# Substitutions in an antibody Fv against a nuclear transport factor 2 family protein

The target was a nuclear transport factor 2 family protein from Actinomycetes.

Target sequence: MADAYDVTHARVNRASVLAVFRAAYEAGDLAGLVRLLHPDAVYVTDGGGKVSAARKLIHGGERIAAVMVRTGRQWHPDRIDFAEVGGELALMFYREGRVYSVDTVQITDGLITAYRRVINPDKLVRV

Starting Fv, numbered sequentially along each chain: VH: EVQLQQSGAELVRAGSSVKMSCKASGYTFTIYNMNWVKQRPGQGLEWIGYINPAWGYAKYNEKFKGKTTLTVDKSSSTAYMQLRSLTSEDSAVYFCAREYFDDDEGILDYWGQGTTLTVSS VL: DIQMTQTTSSLSASLGDRVTISCRASQDILDFLNWYQQKPDGTVSLLIYYASNLHSGVPSRFSGSGSGTDYSLTISNLEQEDIATYFCQQDLEDPWTFGGGTKLEIK

The predicted pose of the binder on its target:
């Protein structure tokens, strides 16, 4: 009983953090992103073999926030939706109706402690 | 090989407008932002802004809003910069530079040769 | 806006020398610092990104160091082709800003 209620609250709390995160990300709000990230947070991207989005491990909430502002500058999503991936809430990044990135987050005590992005930039190429 | 070929030098009268070009080759034009940078003689470099070629989104340094318009023609892989209401302060060399994204870093990894603009009174 | 300062505007050195060019930011830029070389003909190219990473094709005699607000470019064993003006640049936040440049001449 209590465990089921606690799991439900954890999902709602994570959704609230993701909603604030989306707003800061869309605005390119560096300070807002820094406030949502644990100082020791870890960021991983996987670009499916593309050099410009090569897999990298980045440490530190301030550095991660700076990278996030720059990914928004580079990819400029026109829609960011919440979705469920593996039973957890995730962010789906869109450009012209195509998902180009799926990001999952670990949230502890209202702060993002881990952020994983799987990006396929081929969805953005218009030849 | 990545190349950014800029249009030739311009000599224009104060009060007029000019439009210069930056033709890209050797890569997929639409996946890299194009930045523009101003260099006055004997002075440093000033970032003007960038344009996302896929959407035509442009963001400007506040100093250059109202002075500058950035555009692209995707079919010819060409970026353009228009400067309006020219004064002697606009006399400079203008560079286009490609922004390559790495997760750690936004890098101006290839630069055009520059377009020299001279504004006469 | 983040101001980037290169206090040395010009520098003379001899072939084979070790040269260090300094750059200071008005606030912590978290190693989001690049170095560019502008040759006398006006050609600009990237040397160093993220404070210390050599861009592809850049000779290993170039190195970058520093953190926080203080950064340096070092050229070991100076060569004739290193005659150029060197600019630092921060890419932490818009507007991106450059140092005033350090012109390197060979004696």

All structures and binding outcomes described here were computed, and none was measured.

Mutant 1. Changing VH Tyr57 to Trp, in CDR-H2, left predicted binding about the same. Like the tyrosine, the larger indole lay against target His76, and it also reached target Arg95. Nearby, VH Asn52 gained a hydrogen bond to the backbone of target Gln74, and VH Trp55 met target Arg126. These added contacts brought no evident benefit, and the starting design remained the parent sequence.

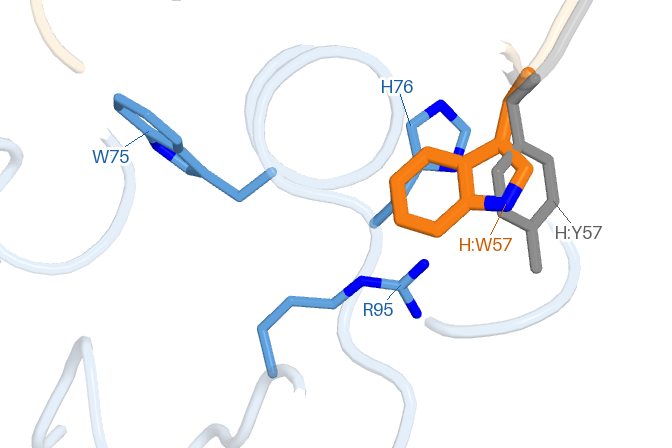
VH Tyr57 to Trp, with the old side chain in gray, the new one in orange, and target Trp75, His76 and Arg95 in blue. The close-ups each come from a single predicted structure, whose polar contacts are dashed; the text follows the consensus of the predictions, so the two can differ.

Mutant 2. VH Tyr50 to His, in CDR-H2, and VL Trp96 to Glu, in CDR-L3, together made predicted binding far weaker. Both original rings had rested against target Arg73. The mutant could not be placed reliably on the target, but a loss of aromatic packing around the arginine is a plausible cause, even with a complementary charge on offer. Neither substitution was kept.

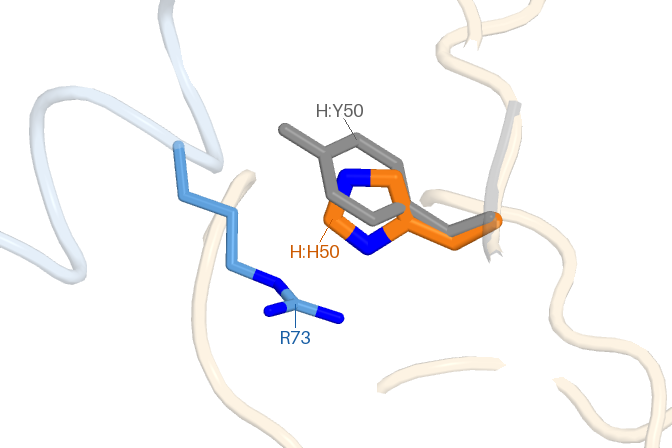
VH Tyr50 to His, overlaid on the parent pose beside target Arg73.

Mutant 3. With VH Ile31 to Pro, in CDR-H1, and VH Tyr50 to Phe, predicted binding was stronger. Proline preserved the backbone hydrogen bond to target Gln74 but gave up the isoleucine's contact with target Val125. Phenylalanine still lay against target Arg73, suggesting that the hydroxyl was dispensable. The contacts did not explain the gain, although proline may have stiffened its loop. Both substitutions entered the parent sequence, their separate effects unknown.

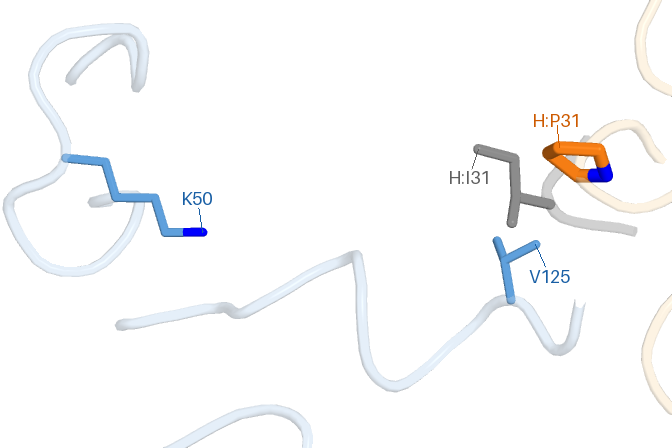
VH Ile31 to Pro, shown with target Lys50 and Val125.

Mutant 4. VH Tyr57 to Phe was paired with VL Glu93 to Tyr, in CDR-L3, and predicted binding weakened. Each position kept its partner, target His76 and target Leu30 respectively. In CDR-H3, VH Glu105 gained a salt bridge to target Lys56, while VH Asp103 lost its packing there. These shifts offered no clear reason for the decline, and the pair was dropped.

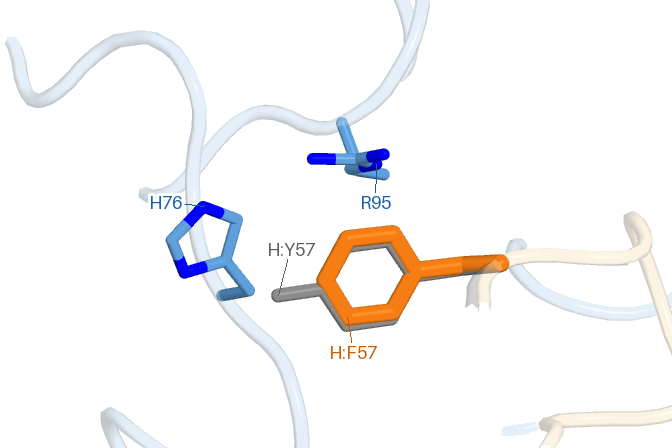
VH Tyr57 to Phe near target His76 and Arg95, with the parent overlaid on the mutant pose.

Mutant 5. Combining VL Tyr50 to Phe, in CDR-L2, with VL Asp94 to Tyr, in CDR-L3, gave much weaker predicted binding. In the parent, the tyrosine hydrogen-bonded to target Arg63 and the aspartate formed a salt bridge with target Arg73. No trustworthy structure emerged for the mutant. Removing a polar partner from either arginine might have been responsible, and the parent sequence was retained.

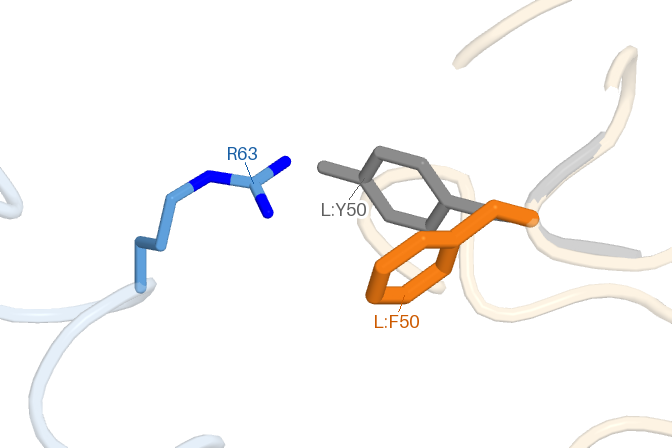
VL Tyr50 to Phe, overlaid on the parent pose beside target Arg63.

Mutant 6. VL Leu30 to His, in CDR-L1, weakened predicted binding. Leucine had leaned on target Glu62 while its backbone hydrogen-bonded to target Arg63. Histidine added a hydrogen bond to that glutamate but lost the backbone bond. Farther away, VH Asn33 gained a hydrogen bond to target Gln74, while VH Glu99 and VH Asp103 lost packing against target Arg73 and Lys56 respectively. The polar ring may have seated the Fv less favorably, and leucine stayed.

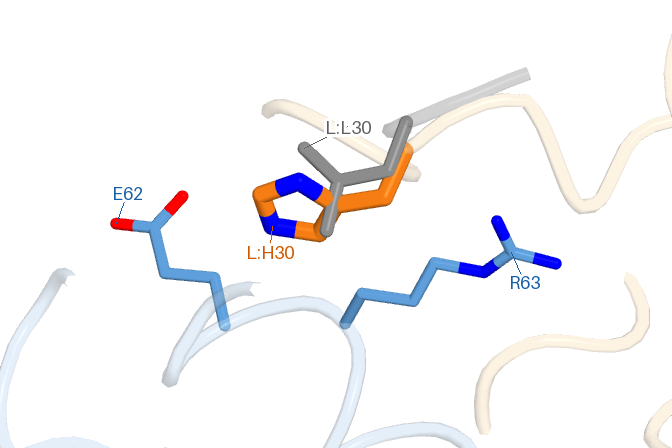
VL Leu30 to His, shown with target Glu62 and Arg63.

Mutant 7. After VH Tyr57 to Thr and VL Asp91 to Phe, in CDR-L3, predicted binding was far weaker. The first removed the ring that had met target His76, and the second put a bulky nonpolar group in place of a salt bridge to target Arg70. Either could have been costly, but the mutant's binding geometry was too uncertain to tell. Both were discarded.

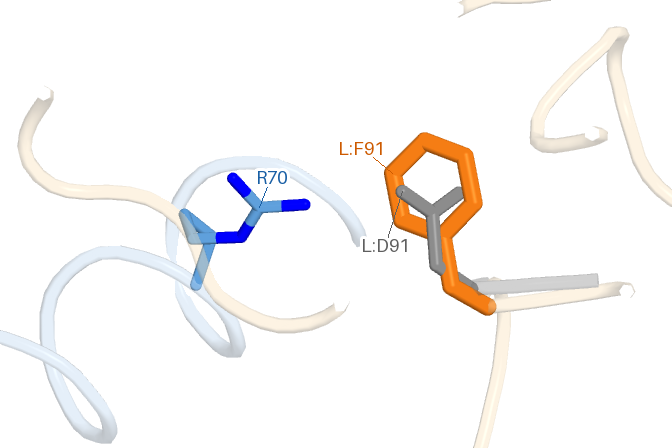
VL Asp91 to Phe, overlaid on the parent pose beside target Arg70.

Mutant 8. VH Asp102 to Gly, in CDR-H3, together with VL Asp91 to Ser, greatly weakened predicted binding, and no dependable complex was obtained. VH Asp102 had made no lasting target contact, so glycine may have acted by loosening the loop. Serine may also have been a poor replacement for the aspartate beside target Arg70. The two effects could not be separated, and the parent sequence stood.

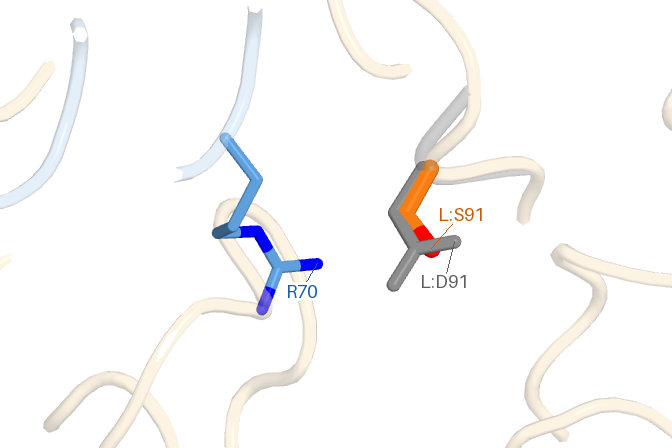
VL Asp91 to Ser, overlaid on the parent pose beside target Arg70.

Mutant 9. VH Asp104 to Tyr, in CDR-H3, and VL Phe32 to Tyr, in CDR-L1, produced stronger predicted binding. The aspartate had formed a salt bridge with target Lys56. Its replacement settled against target Thr45, Lys56, Val67 and Thr71, hydrogen-bonding to Thr45 and, through its backbone, to target Arg70. A ring with a polar tip appeared to suit this partly nonpolar surface between strand and helix. VL Tyr32 kept the phenylalanine's contact with target Ala66 and also reached target Arg63 and Arg70. The gain belonged to the pair, which was carried forward.

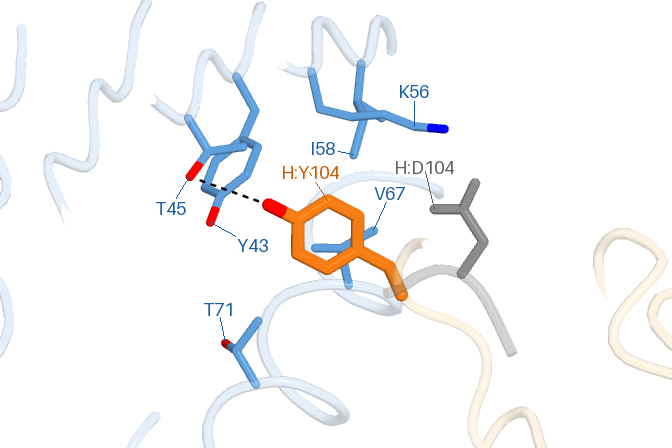
VH Asp104 to Tyr among target Tyr43, Thr45, Lys56, Ile58, Val67 and Thr71.

Mutant 10. With VH Asn33 to Ala, in CDR-H1, and VH Lys59 to Gly, in CDR-H2, predicted binding became much weaker. The asparagine had hydrogen-bonded to the backbone of target Arg73, whereas the lysine only grazed target Ala27 and Gly28. Neither replacement held a steady contact. The lost bond, or greater flexibility from glycine, might have contributed, and neither substitution was adopted.

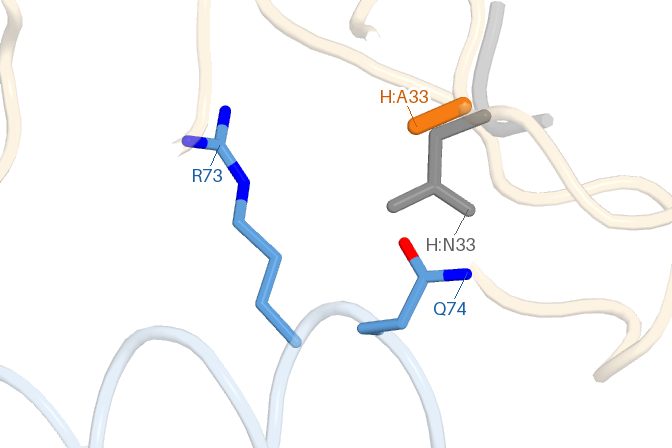
VH Asn33 to Ala, shown with target Arg73 and Gln74.

Mutant 11. VH Gly106 to Ile, in CDR-H3, strengthened predicted binding. Glycine had scarcely reached target Arg70, whereas isoleucine pressed against it, and VH Tyr104 now also met target Trp75. Covering the long arginine side chain, and perhaps restraining the loop, apparently outweighed the accompanying losses. These were the hydrogen bonds from VH Pro31 to target Gln74 and from VH Asn33 to target Arg73, and the contact of VH Phe101 with target Thr71. Isoleucine joined the parent sequence.

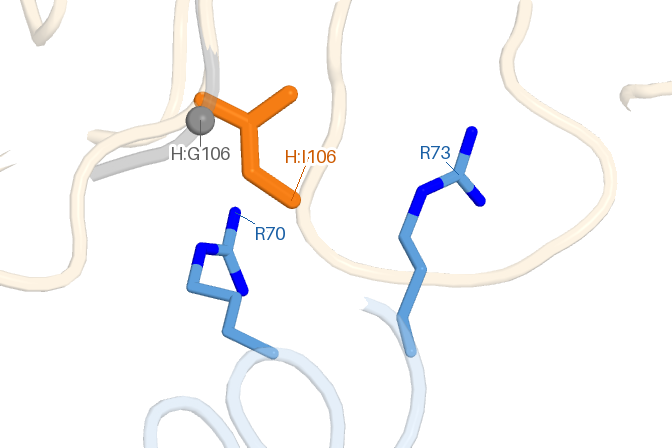
VH Gly106 to Ile, shown with target Arg70 and Arg73.

Mutant 12. VH Tyr100 to Val, in CDR-H3, and VL Asp91 to Thr left predicted binding essentially unchanged. Neither residue at VH 100 engaged the target steadily. Threonine kept the backbone hydrogen bond to target Arg70 and replaced the salt bridge with a hydrogen bond, suggesting that a charge was not essential there. VH Tyr104 exchanged its contact with target Trp75 for one with target Ile58. The pair was not carried forward.

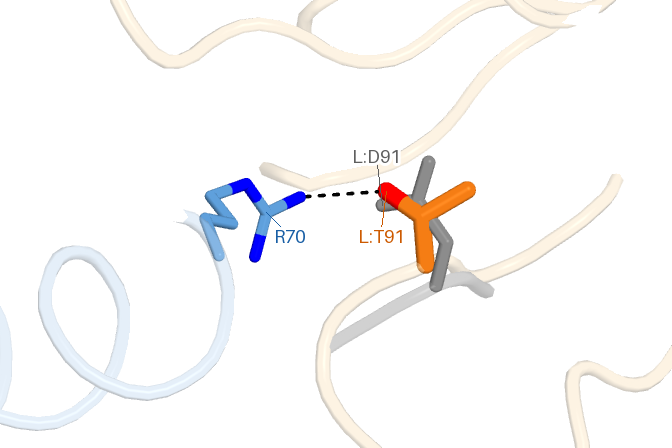
VL Asp91 to Thr, shown with target Arg70.

Mutant 13. When VH Gly56 to Asp, in CDR-H2, accompanied VL Asp91 to Thr, predicted binding stayed about level. VH 56 had no persistent target contact before or after. Threonine again hydrogen-bonded to target Arg70, apparently making up for the salt bridge, and VH Tyr104 made the same exchange of partners. The parent sequence was kept.

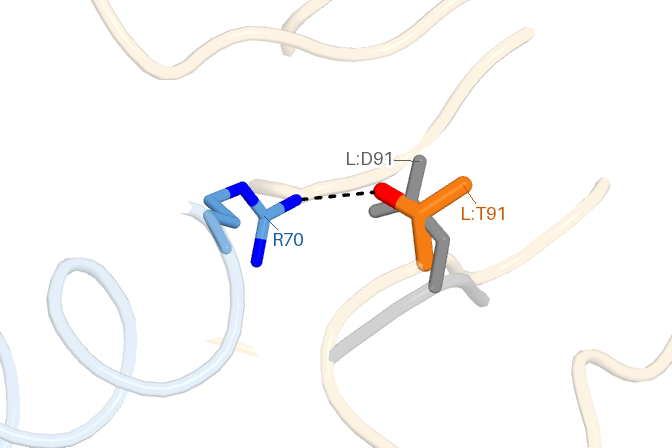
VL Asp91 to Thr beside target Arg70.

Mutant 14. VH Tyr100 to Val, on its own, made no appreciable difference to predicted binding and was not retained. Neither side chain had a stable target partner. This suggested that mutant 12 had combined two roughly neutral substitutions, with no large effects cancelling each other.

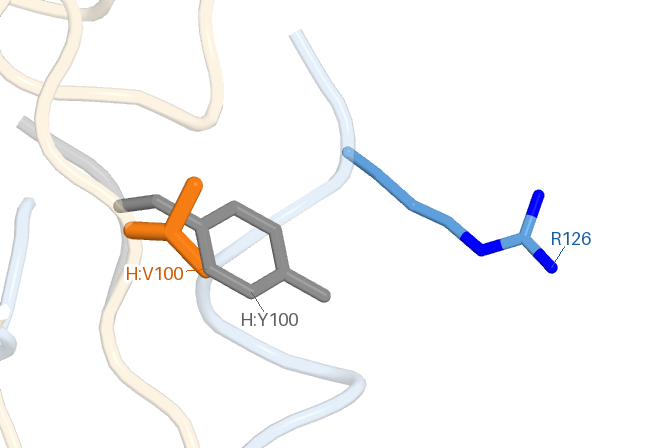
VH Tyr100 to Val, shown with target Arg126.

The best design was mutant 11, with a confidently modelled interface and far stronger predicted binding than the starting Fv. It carried VH Ile31 to Pro, VH Tyr50 to Phe, VH Asp104 to Tyr, VH Gly106 to Ile and VL Phe32 to Tyr.

Final sequence: VH: EVQLQQSGAELVRAGSSVKMSCKASGYTFTPYNMNWVKQRPGQGLEWIGFINPAWGYAKYNEKFKGKTTLTVDKSSSTAYMQLRSLTSEDSAVYFCAREYFDDYEIILDYWGQGTTLTVSS VL: DIQMTQTTSSLSASLGDRVTISCRASQDILDYLNWYQQKPDGTVSLLIYYASNLHSGVPSRFSGSGSGTDYSLTISNLEQEDIATYFCQQDLEDPWTFGGGTKLEIK

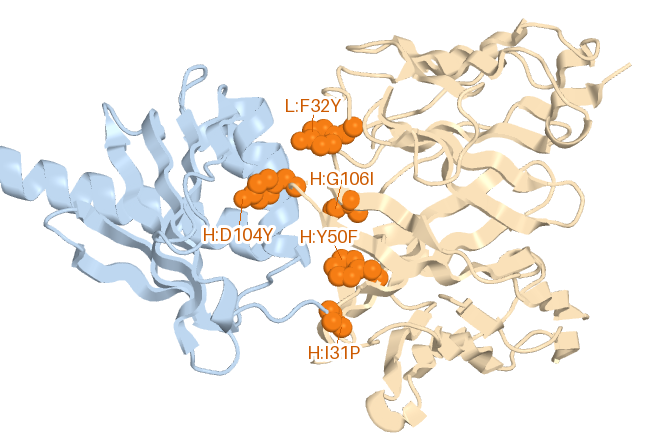
The whole final complex, with the target in pale blue, the Fv in pale orange and the side chains that differ from the start as orange spheres.

The predictions favored a binder that gave the target's helical arginines both packing surfaces and polar partners. Target Arg73 was met by the rings of VH Phe50 and VL Trp96, the carboxylate of VH Glu99 and the amide of VH Asn35. Target Arg70 was covered by VH Phe101, VH Ile106 and VL Tyr32, with either aspartate or threonine serving at VL 91. Target Arg63 paired with VL Asp31, VL Tyr50 and the backbone of VL Leu30. Beyond these, the favored design placed tyrosine at VH 104, against target Thr45 and Val67, and at VH 57, against target His76, where tryptophan did about as well.

The predictions argued against histidine at VL 30. On the less certain evidence of paired substitutions, they also disfavored stripping aromatic or polar partners from the arginines, placing phenylalanine or serine at VL 91, trimming VH Asn33 or VH Tyr57, and introducing glycine at VH 59 or VH 102. Extra contacts around VH 57 brought no predicted gain, whereas a nonpolar side chain at VH 106, against target Arg70, did so by itself.